Student: The target is a helix-turn-helix transcriptional regulator from Bacillus, possibly just one domain of it, and the binder is a nanobody.

Target sequence: MEIDLSNLSLGEKLRLKRRLGNLSQVQLCLELGLSHTDVPVISQIENGHIEKLPKKFVEPINKYLDIKE

Starting nanobody: QVQLVESGGGVVQPGRSLRLSCAASGSISGIREVGWYRQAPGKQRELVASIRVALGITNYADSVKGRFTISRDNSKNTMYLQMNSLKPEDTAVYYCYAQKYVDTGPYHAGLESYWGQGTQVTVSS

In silico complex, binder last:
């Protein structure tokens, strides 16, 4: 089955890729070099509660999702 | 718990190719890194190739760059090592390796490592 991701928000893409990779939110934080205190921020990003990515998260998340700004 | 099973080893002549396979089973969530190590008699176990799974970053020992290729088939939970242009110096027991995250709470995770039993690769005339 092929899934079209072109219409997904950043948070939806992040959640989908994380779940397809079988990672919890804390595991994703650690993998990206983020801190355990960033887990709530990852959750907010995935849920669409952040309009603009905070600077700390821009490069790690874009690289993880393979996205250019 | 993760079980790793290697296959594809054997005896080959110099210059030939082999493809090693590593099948993973068990609790395969949270995989951080997978790869291959080798150990020749009387030598320390050394990294051959690895993949940081979520990031897609591969790493190779200098001695195998350009000759060996590591890859994964996500649909089969299987990893491969394609070994081309084999040399007698590549003779060793090859071990499949995996490292996974294990959550210890909503904000904490540890790491666990798992090894296969090894498969012999012998390169000689």
């Amino acid at each position: 089955m092929e899934i079209d991701l072109s219409n997904l928000s950043l948070g939806e893409k992040l959640r989908l890729k994380r779940r397809l990779g079988n990672l919890s939110q804390v595991q994703l934080c650690l993998e990206l070099g983020l801190s355990h205190t960033d887990v709530p921020v990852i959750s907010q990003i995935e849920n669409g509660h952040i309009e603009k990515l905070p600077k700390k998260f821009v490069e790690p998340i874009n690289k993880y999702l393979d996205i250019k700004e | 718990q993760v079980q790793l099973v290697e296959s594809g080893g054997g005896v080959v002549q110099p210059g030939r190719s082999l493809r090693l396979s590593c099948a993973a089973s068990g609790s395969i969530s949270g995989i951080r890194e997978v790869g291959w190590y080798r150990q020749a008699p009387g030598k320390q176990r050394e990294l051959v190739a690895s993949i940081r799974v979520a990031l897609g970053i591969t790493n190779y020992a200098d001695s195998v760059k350009g000759r060996f290729t590591i890859s994964r088939d996500n649909s089969k939970n299987t990893m491969y090592l394609q070994m081309n242009s084999l040399k007698p110096e590549d003779t060793a027991v090859y071990y499949c390796y995996a490292q996974k995250y294990v959550d210890t709470g909503p904000y904490h995770a540890g790491l666990e490592s798992y090894w296969g039993q090894g498969t012999q690769v012998t390169v000689s005339s």

Where does the nanobody sit?

Tutor: On a helical patch and its adjoining loop. Numbering runs sequentially along each chain, without an antibody scheme. CDR1 reaches the target's Asn22, CDR3 lies across its Ser24, Gln27, Leu30, Val39 and Pro40, and all three CDRs meet its Glu31. Every structure and binding effect we discuss is computed, not measured.

Student: Round one swaps the binder's serine 29 to leucine and glycine 30 to lysine. Ser29 grazes the target's Asn22, and Gly30 hydrogen-bonds to it, backbone to backbone. Does the pair improve binding?

Tutor: No, it is predicted to bind worse, and no reliable pose emerges. A side chain at 30 may disturb the backbone bond, but we can't separate the two swaps.

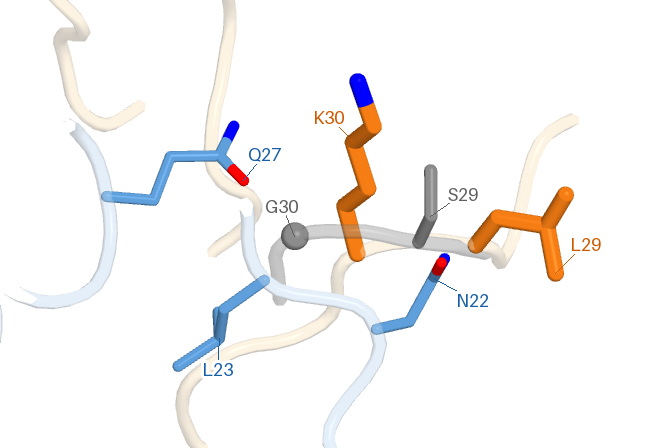
Serine 29 to leucine and glycine 30 to lysine near the target's Asn22, Leu23 and Gln27, with old side chains gray, new ones orange and target residues blue. Throughout, dashed lines are the polar contacts of just the one model drawn; a bond that most other predictions lack is treated as absent in the text.

Student: In CDR3, His108 brushes the target's Val26. Does histidine 108 to valine weaken or strengthen binding?

Tutor: It weakens predicted binding and leaves the pose uncertain. So light a contact doesn't explain that, though a small, branched side chain may support the loop less well than a ring.

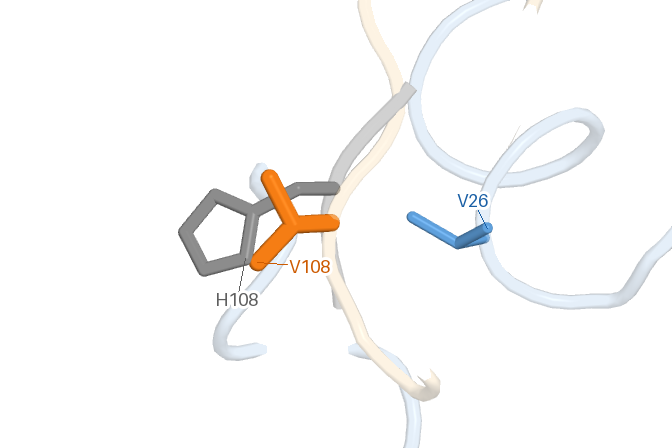
Histidine 108 to valine beside the target's Val26.

Student: Is glycine 30 to arginine, on its own, bad news? That's the backbone partner of the target's Asn22 again.

Tutor: Yes, modelled binding suffers, with no dependable pose. Glycine fits tight spaces and adopts backbone angles other residues resist, and this bond may need either ability.

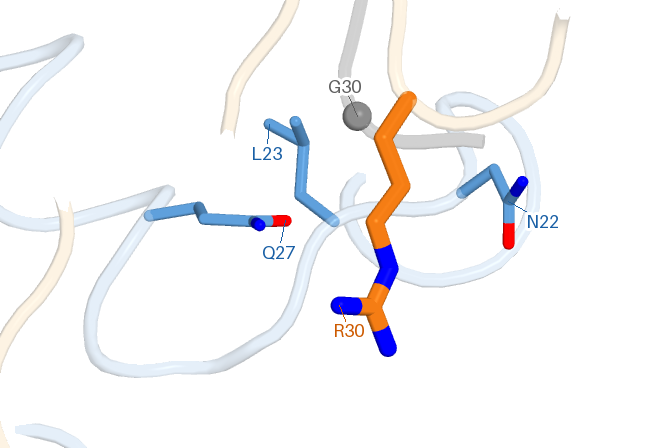
Glycine 30 to arginine near the target's Asn22, Leu23 and Gln27.

Student: Gly110 in CDR3 has no lasting target contact. Tell me what glycine 110 to glutamate does to affinity.

Tutor: It raises predicted affinity, making this the current lead. Glu110 has no lasting contact either, and the binder's Ala54 stops resting against the target's Glu31. The contacts don't explain the gain; perhaps replacing glycine steadies the loop.

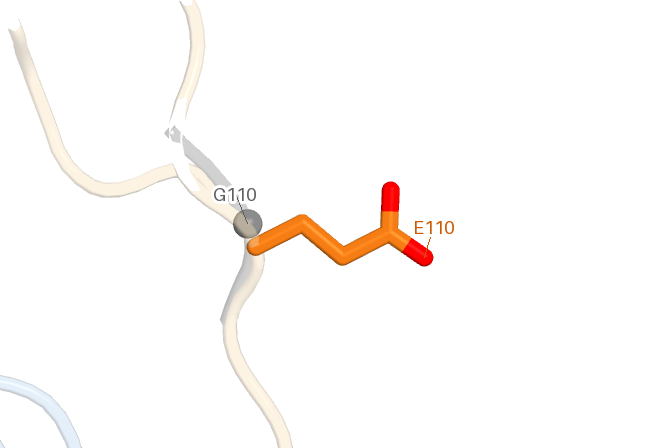
Glycine 110 to glutamate, with no target residue close enough to draw.

Student: Arg52 in CDR2 forms a salt bridge with the target's Glu31. Evaluate arginine 52 to histidine against the current lead.

Tutor: A far worse binder in the prediction, without a trustworthy pose. Histidine is shorter and mostly uncharged at neutral pH, so it probably cannot sustain the bridge.

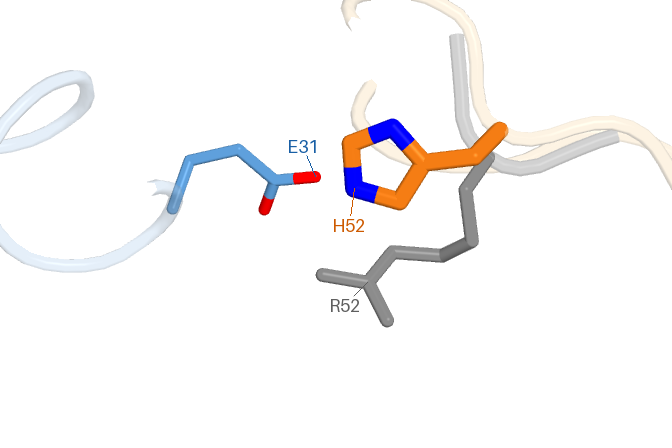
Arginine 52 to histidine by the target's Glu31, with the variant laid onto the earlier design's pose.

Student: The binder's Gly105 only skims the target's Val26. Should glycine 105 to histidine be avoided?

Tutor: Yes, computed binding drops. His105 still only skims Val26, so the ring adds no useful contact and may cost the loop a turn that glycine allows.

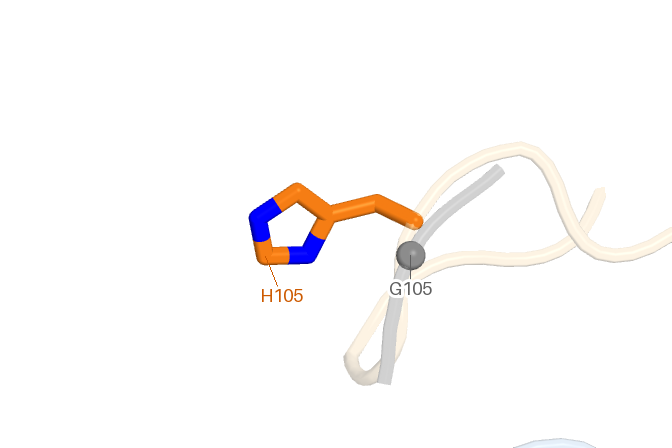
Glycine 105 to histidine, with no target residue near enough to show.

Student: In the current lead, His108 lightly touches the target's Val26 and His36. Does histidine 108 to phenylalanine make it bind better?

Tutor: No, it is expected to bind worse, even though Phe108 settles against His36. A closer contact isn't automatically a gain. Like valine, phenylalanine lacks a polar group, which may matter here.

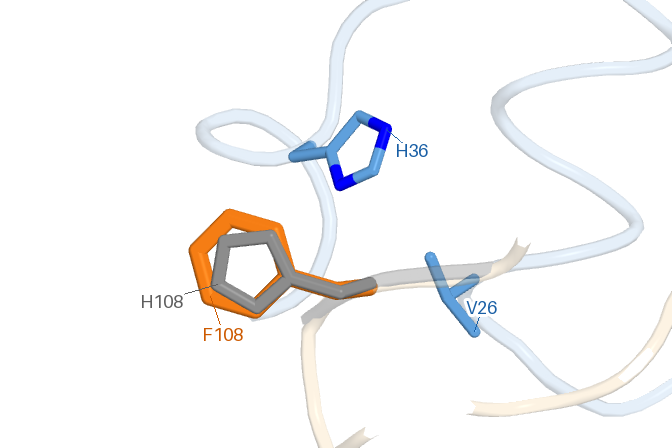
Histidine 108 to phenylalanine beside the target's Val26 and His36.

Student: Asp103 in CDR3 hydrogen-bonds to the target's Ser24 and Gln27, and also leans on Gln27. Does aspartate 103 to histidine weaken or strengthen binding?

Tutor: It weakens it greatly in the prediction, and the pose becomes unreliable. A compact carboxylate can accept hydrogen bonds from both partners, an arrangement the bulkier ring probably can't reproduce.

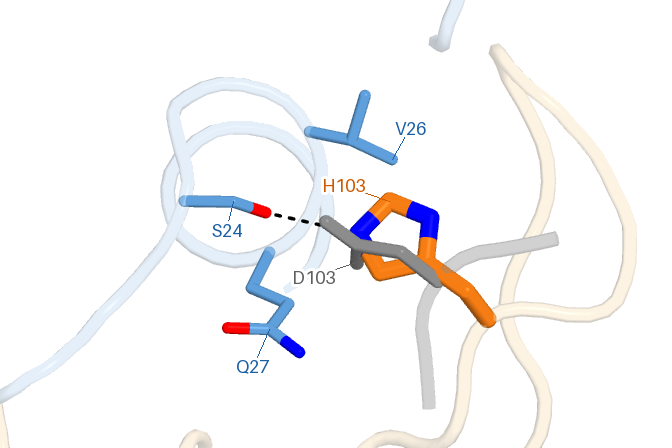
Aspartate 103 to histidine near the target's Ser24, Val26 and Gln27.

Student: Back to His108, at the fringe of the target's Val26 and His36. Is histidine 108 to tyrosine bad news?

Tutor: No, it's neutral: predicted binding is about the same, and the current lead stays. Tyr108 rests against His36 as phenylalanine does, but carries a hydroxyl. Taken together, the variants suggest this position prefers a ring with a polar group.

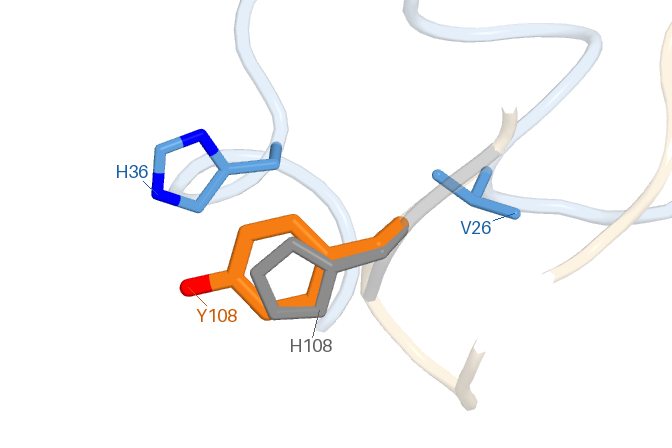
Histidine 108 to tyrosine beside the target's Val26 and His36.

Student: What does glycine 30 to asparagine do to affinity, given that backbone bond with the target's Asn22?

Tutor: It lowers computed affinity sharply, leaving no credible pose. Asparagine is neutral and tolerates many glycine-like backbone angles, yet it fares poorly, as arginine does. That suggests there is little room for a side chain.

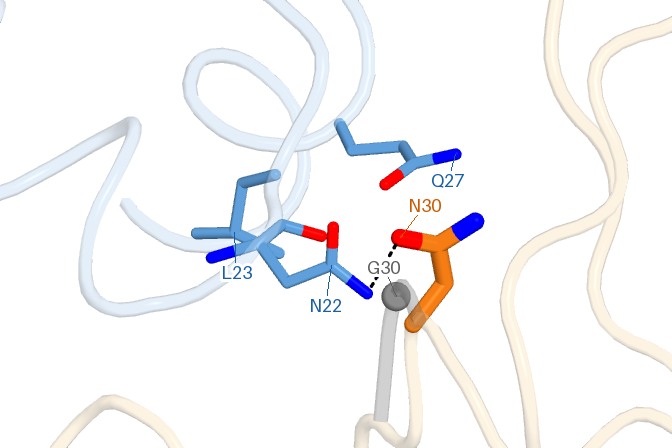
Glycine 30 to asparagine near the target's Asn22, Leu23 and Gln27.

Student: Evaluate tyrosine 101 to aspartate together with aspartate 103 to tyrosine. The binder's Tyr101 lies against the target's Gln27, Leu30 and Glu31, hydrogen-bonding to both the backbone and side chain of Glu31. Asp103 bonds to the target's Ser24 and Gln27.

Tutor: A much worse binder, as modelled, with no clear pose. The composition is unchanged, but an acid would now face Glu31 and a large ring would crowd the polar site. Either could be responsible.

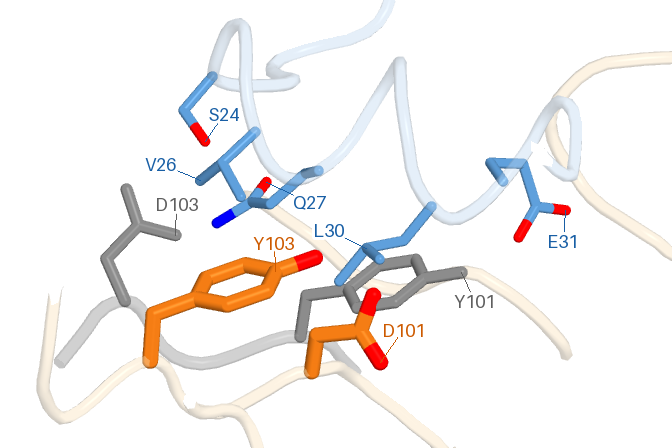
Tyrosine 101 to aspartate and aspartate 103 to tyrosine near the target's Ser24, Gln27, Leu30 and Glu31, with the variant laid onto the earlier design's pose.

Student: Tyr107 in CDR3 sits against the target's Val39 and Pro40. Should tyrosine 107 to aspartate be avoided?

Tutor: Yes, predicted binding drops steeply. Asp107 contacts the target's His36 instead. Valine and proline offer a nonpolar surface that suits an aromatic ring, and a small charged group likely leaves it uncovered.

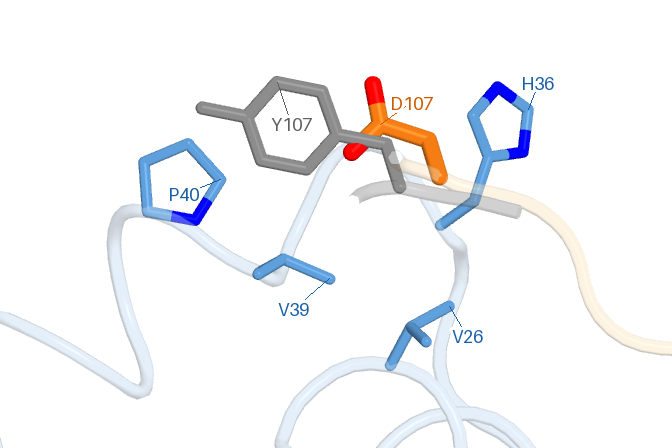
Tyrosine 107 to aspartate near the target's His36, Val39 and Pro40.

Student: In CDR1, Ile28 has no persistent target contact and Ser29 just grazes the target's Asn22. Do isoleucine 28 to leucine and serine 29 to phenylalanine improve binding?

Tutor: Yes, computed binding goes up, and both join Glu110 in the current lead. Leu28 still makes no persistent contact, while Phe29 spreads over the target's Asn22, Leu23 and Ser24. Covering that loop is a plausible reason, though neither swap is tested alone. The earlier leucine at 29 comes paired with a change at Gly30, so it says little about this.

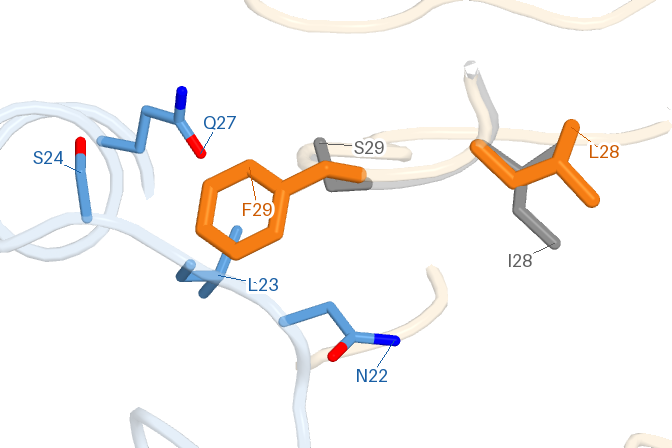
Isoleucine 28 to leucine and serine 29 to phenylalanine near the target's Asn22, Leu23 and Ser24.

Student: Does aspartate 103 to leucine weaken or strengthen binding? Asp103 still bonds to the target's Ser24 and Gln27.

Tutor: It weakens predicted binding severely, and no convincing pose remains. Leucine is near aspartate in size, but its side chain cannot hydrogen-bond. Alongside the histidine result, that suggests the site needs both a compact shape and suitable acceptors.

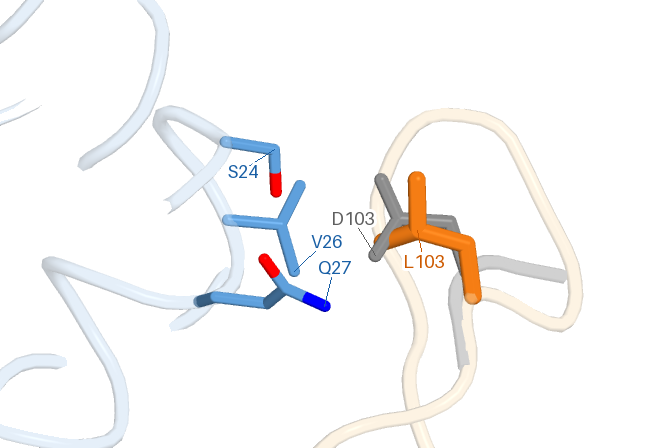
Aspartate 103 to leucine near the target's Ser24, Val26 and Gln27.

Student: The binder's Phe29 covers the target's Asn22, Leu23 and Ser24. Is phenylalanine 29 to tryptophan bad news?

Tutor: Yes, modelled binding suffers heavily. Trp29 keeps contact with Asn22 and Leu23 and adds a hydrogen bond to Asn22's backbone, but loses Ser24. The binder's Arg32 also stops packing against the target's Glu31. The larger ring may shift CDR1, costing more than the new bond repays.

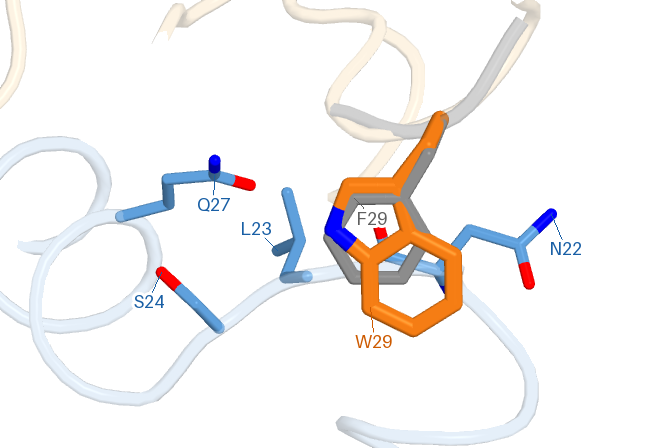
Phenylalanine 29 to tryptophan near the target's Asn22, Leu23 and Ser24.

Student: Gly56 in CDR2 makes no stable contact with the target. Tell me what glycine 56 to lysine does to affinity.

Tutor: It raises predicted affinity, so Lys56 enters the current lead. It reaches the target's Ile67, near the end of the chain. Lysine's long hydrocarbon stem can lie against a nonpolar side chain, which probably extends the interface. The target's Glu69 is nearby, but no salt bridge is predicted.

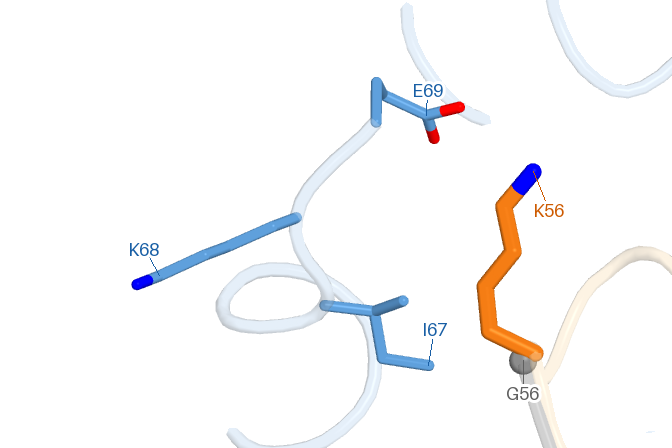
Glycine 56 to lysine near the target's Ile67, Lys68 and Glu69.

Student: Evaluate tyrosine 101 to arginine. Tyr101 still lies against the target's Gln27, Leu30 and Glu31 and hydrogen-bonds to Glu31.

Tutor: It is expected to be a far worse binder, with no well-defined pose. A positive charge sounds apt beside Glu31, but the binder's Arg32 and Arg52 already pair with it. Arginine probably can't replace the ring's fit and the hydroxyl's placement, both of which aspartate also lacks.

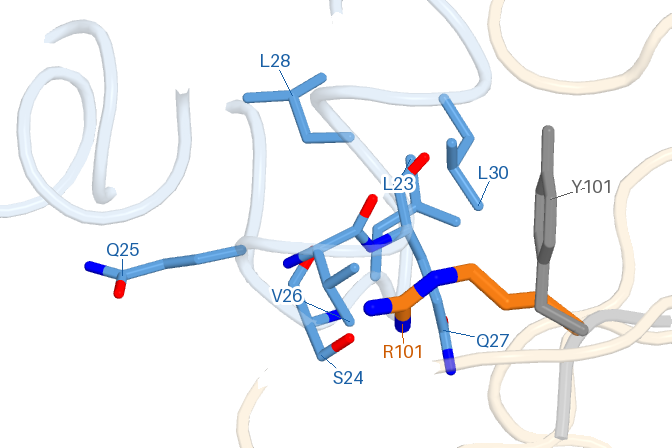
Tyrosine 101 to arginine near the target's Gln27 and Leu30, with the variant laid onto the earlier design's pose.

Student: Which design comes out best overall?

Tutor: The one carrying isoleucine 28 to leucine, serine 29 to phenylalanine, glycine 56 to lysine and glycine 110 to glutamate. It is predicted to bind far better than the starting nanobody, and its interface is modelled with confidence.

Final nanobody: QVQLVESGGGVVQPGRSLRLSCAASGSLFGIREVGWYRQAPGKQRELVASIRVALKITNYADSVKGRFTISRDNSKNTMYLQMNSLKPEDTAVYYCYAQKYVDTGPYHAELESYWGQGTQVTVSS

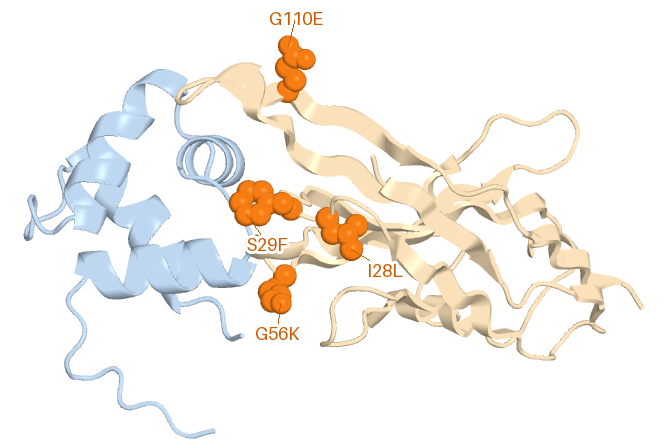
The whole final complex, with the target pale blue, the binder pale orange and side chains that differ from the start as orange spheres.

Student: So what does this target want from a binder?

Tutor: The predictions favor surrounding the target's Glu31 with salt bridges from the binder's Arg32 and Arg52, packing from Leu55, and the ring and hydroxyl of Tyr101. Of these, only 52 and 101 are tested by swaps. They also favor a compact hydrogen-bond acceptor, Asp103, facing the target's Ser24 and Gln27, and an aromatic Tyr107 over its Val39 and Pro40.

At the edges, they favor Gly30 for the backbone bond to the target's Asn22, Phe29 along that same loop, accompanied by Leu28, and a long Lys56 reaching the target's Ile67. Binder position 108 accepts histidine or tyrosine, and Glu110 appears to help indirectly.

They argue against replacing the binder's glycines at 30 or 105, enlarging 29 to tryptophan, shortening Arg52 to histidine, putting a charge at 101 or an acid at 107, giving up the aspartate at 103, or making 108 wholly nonpolar.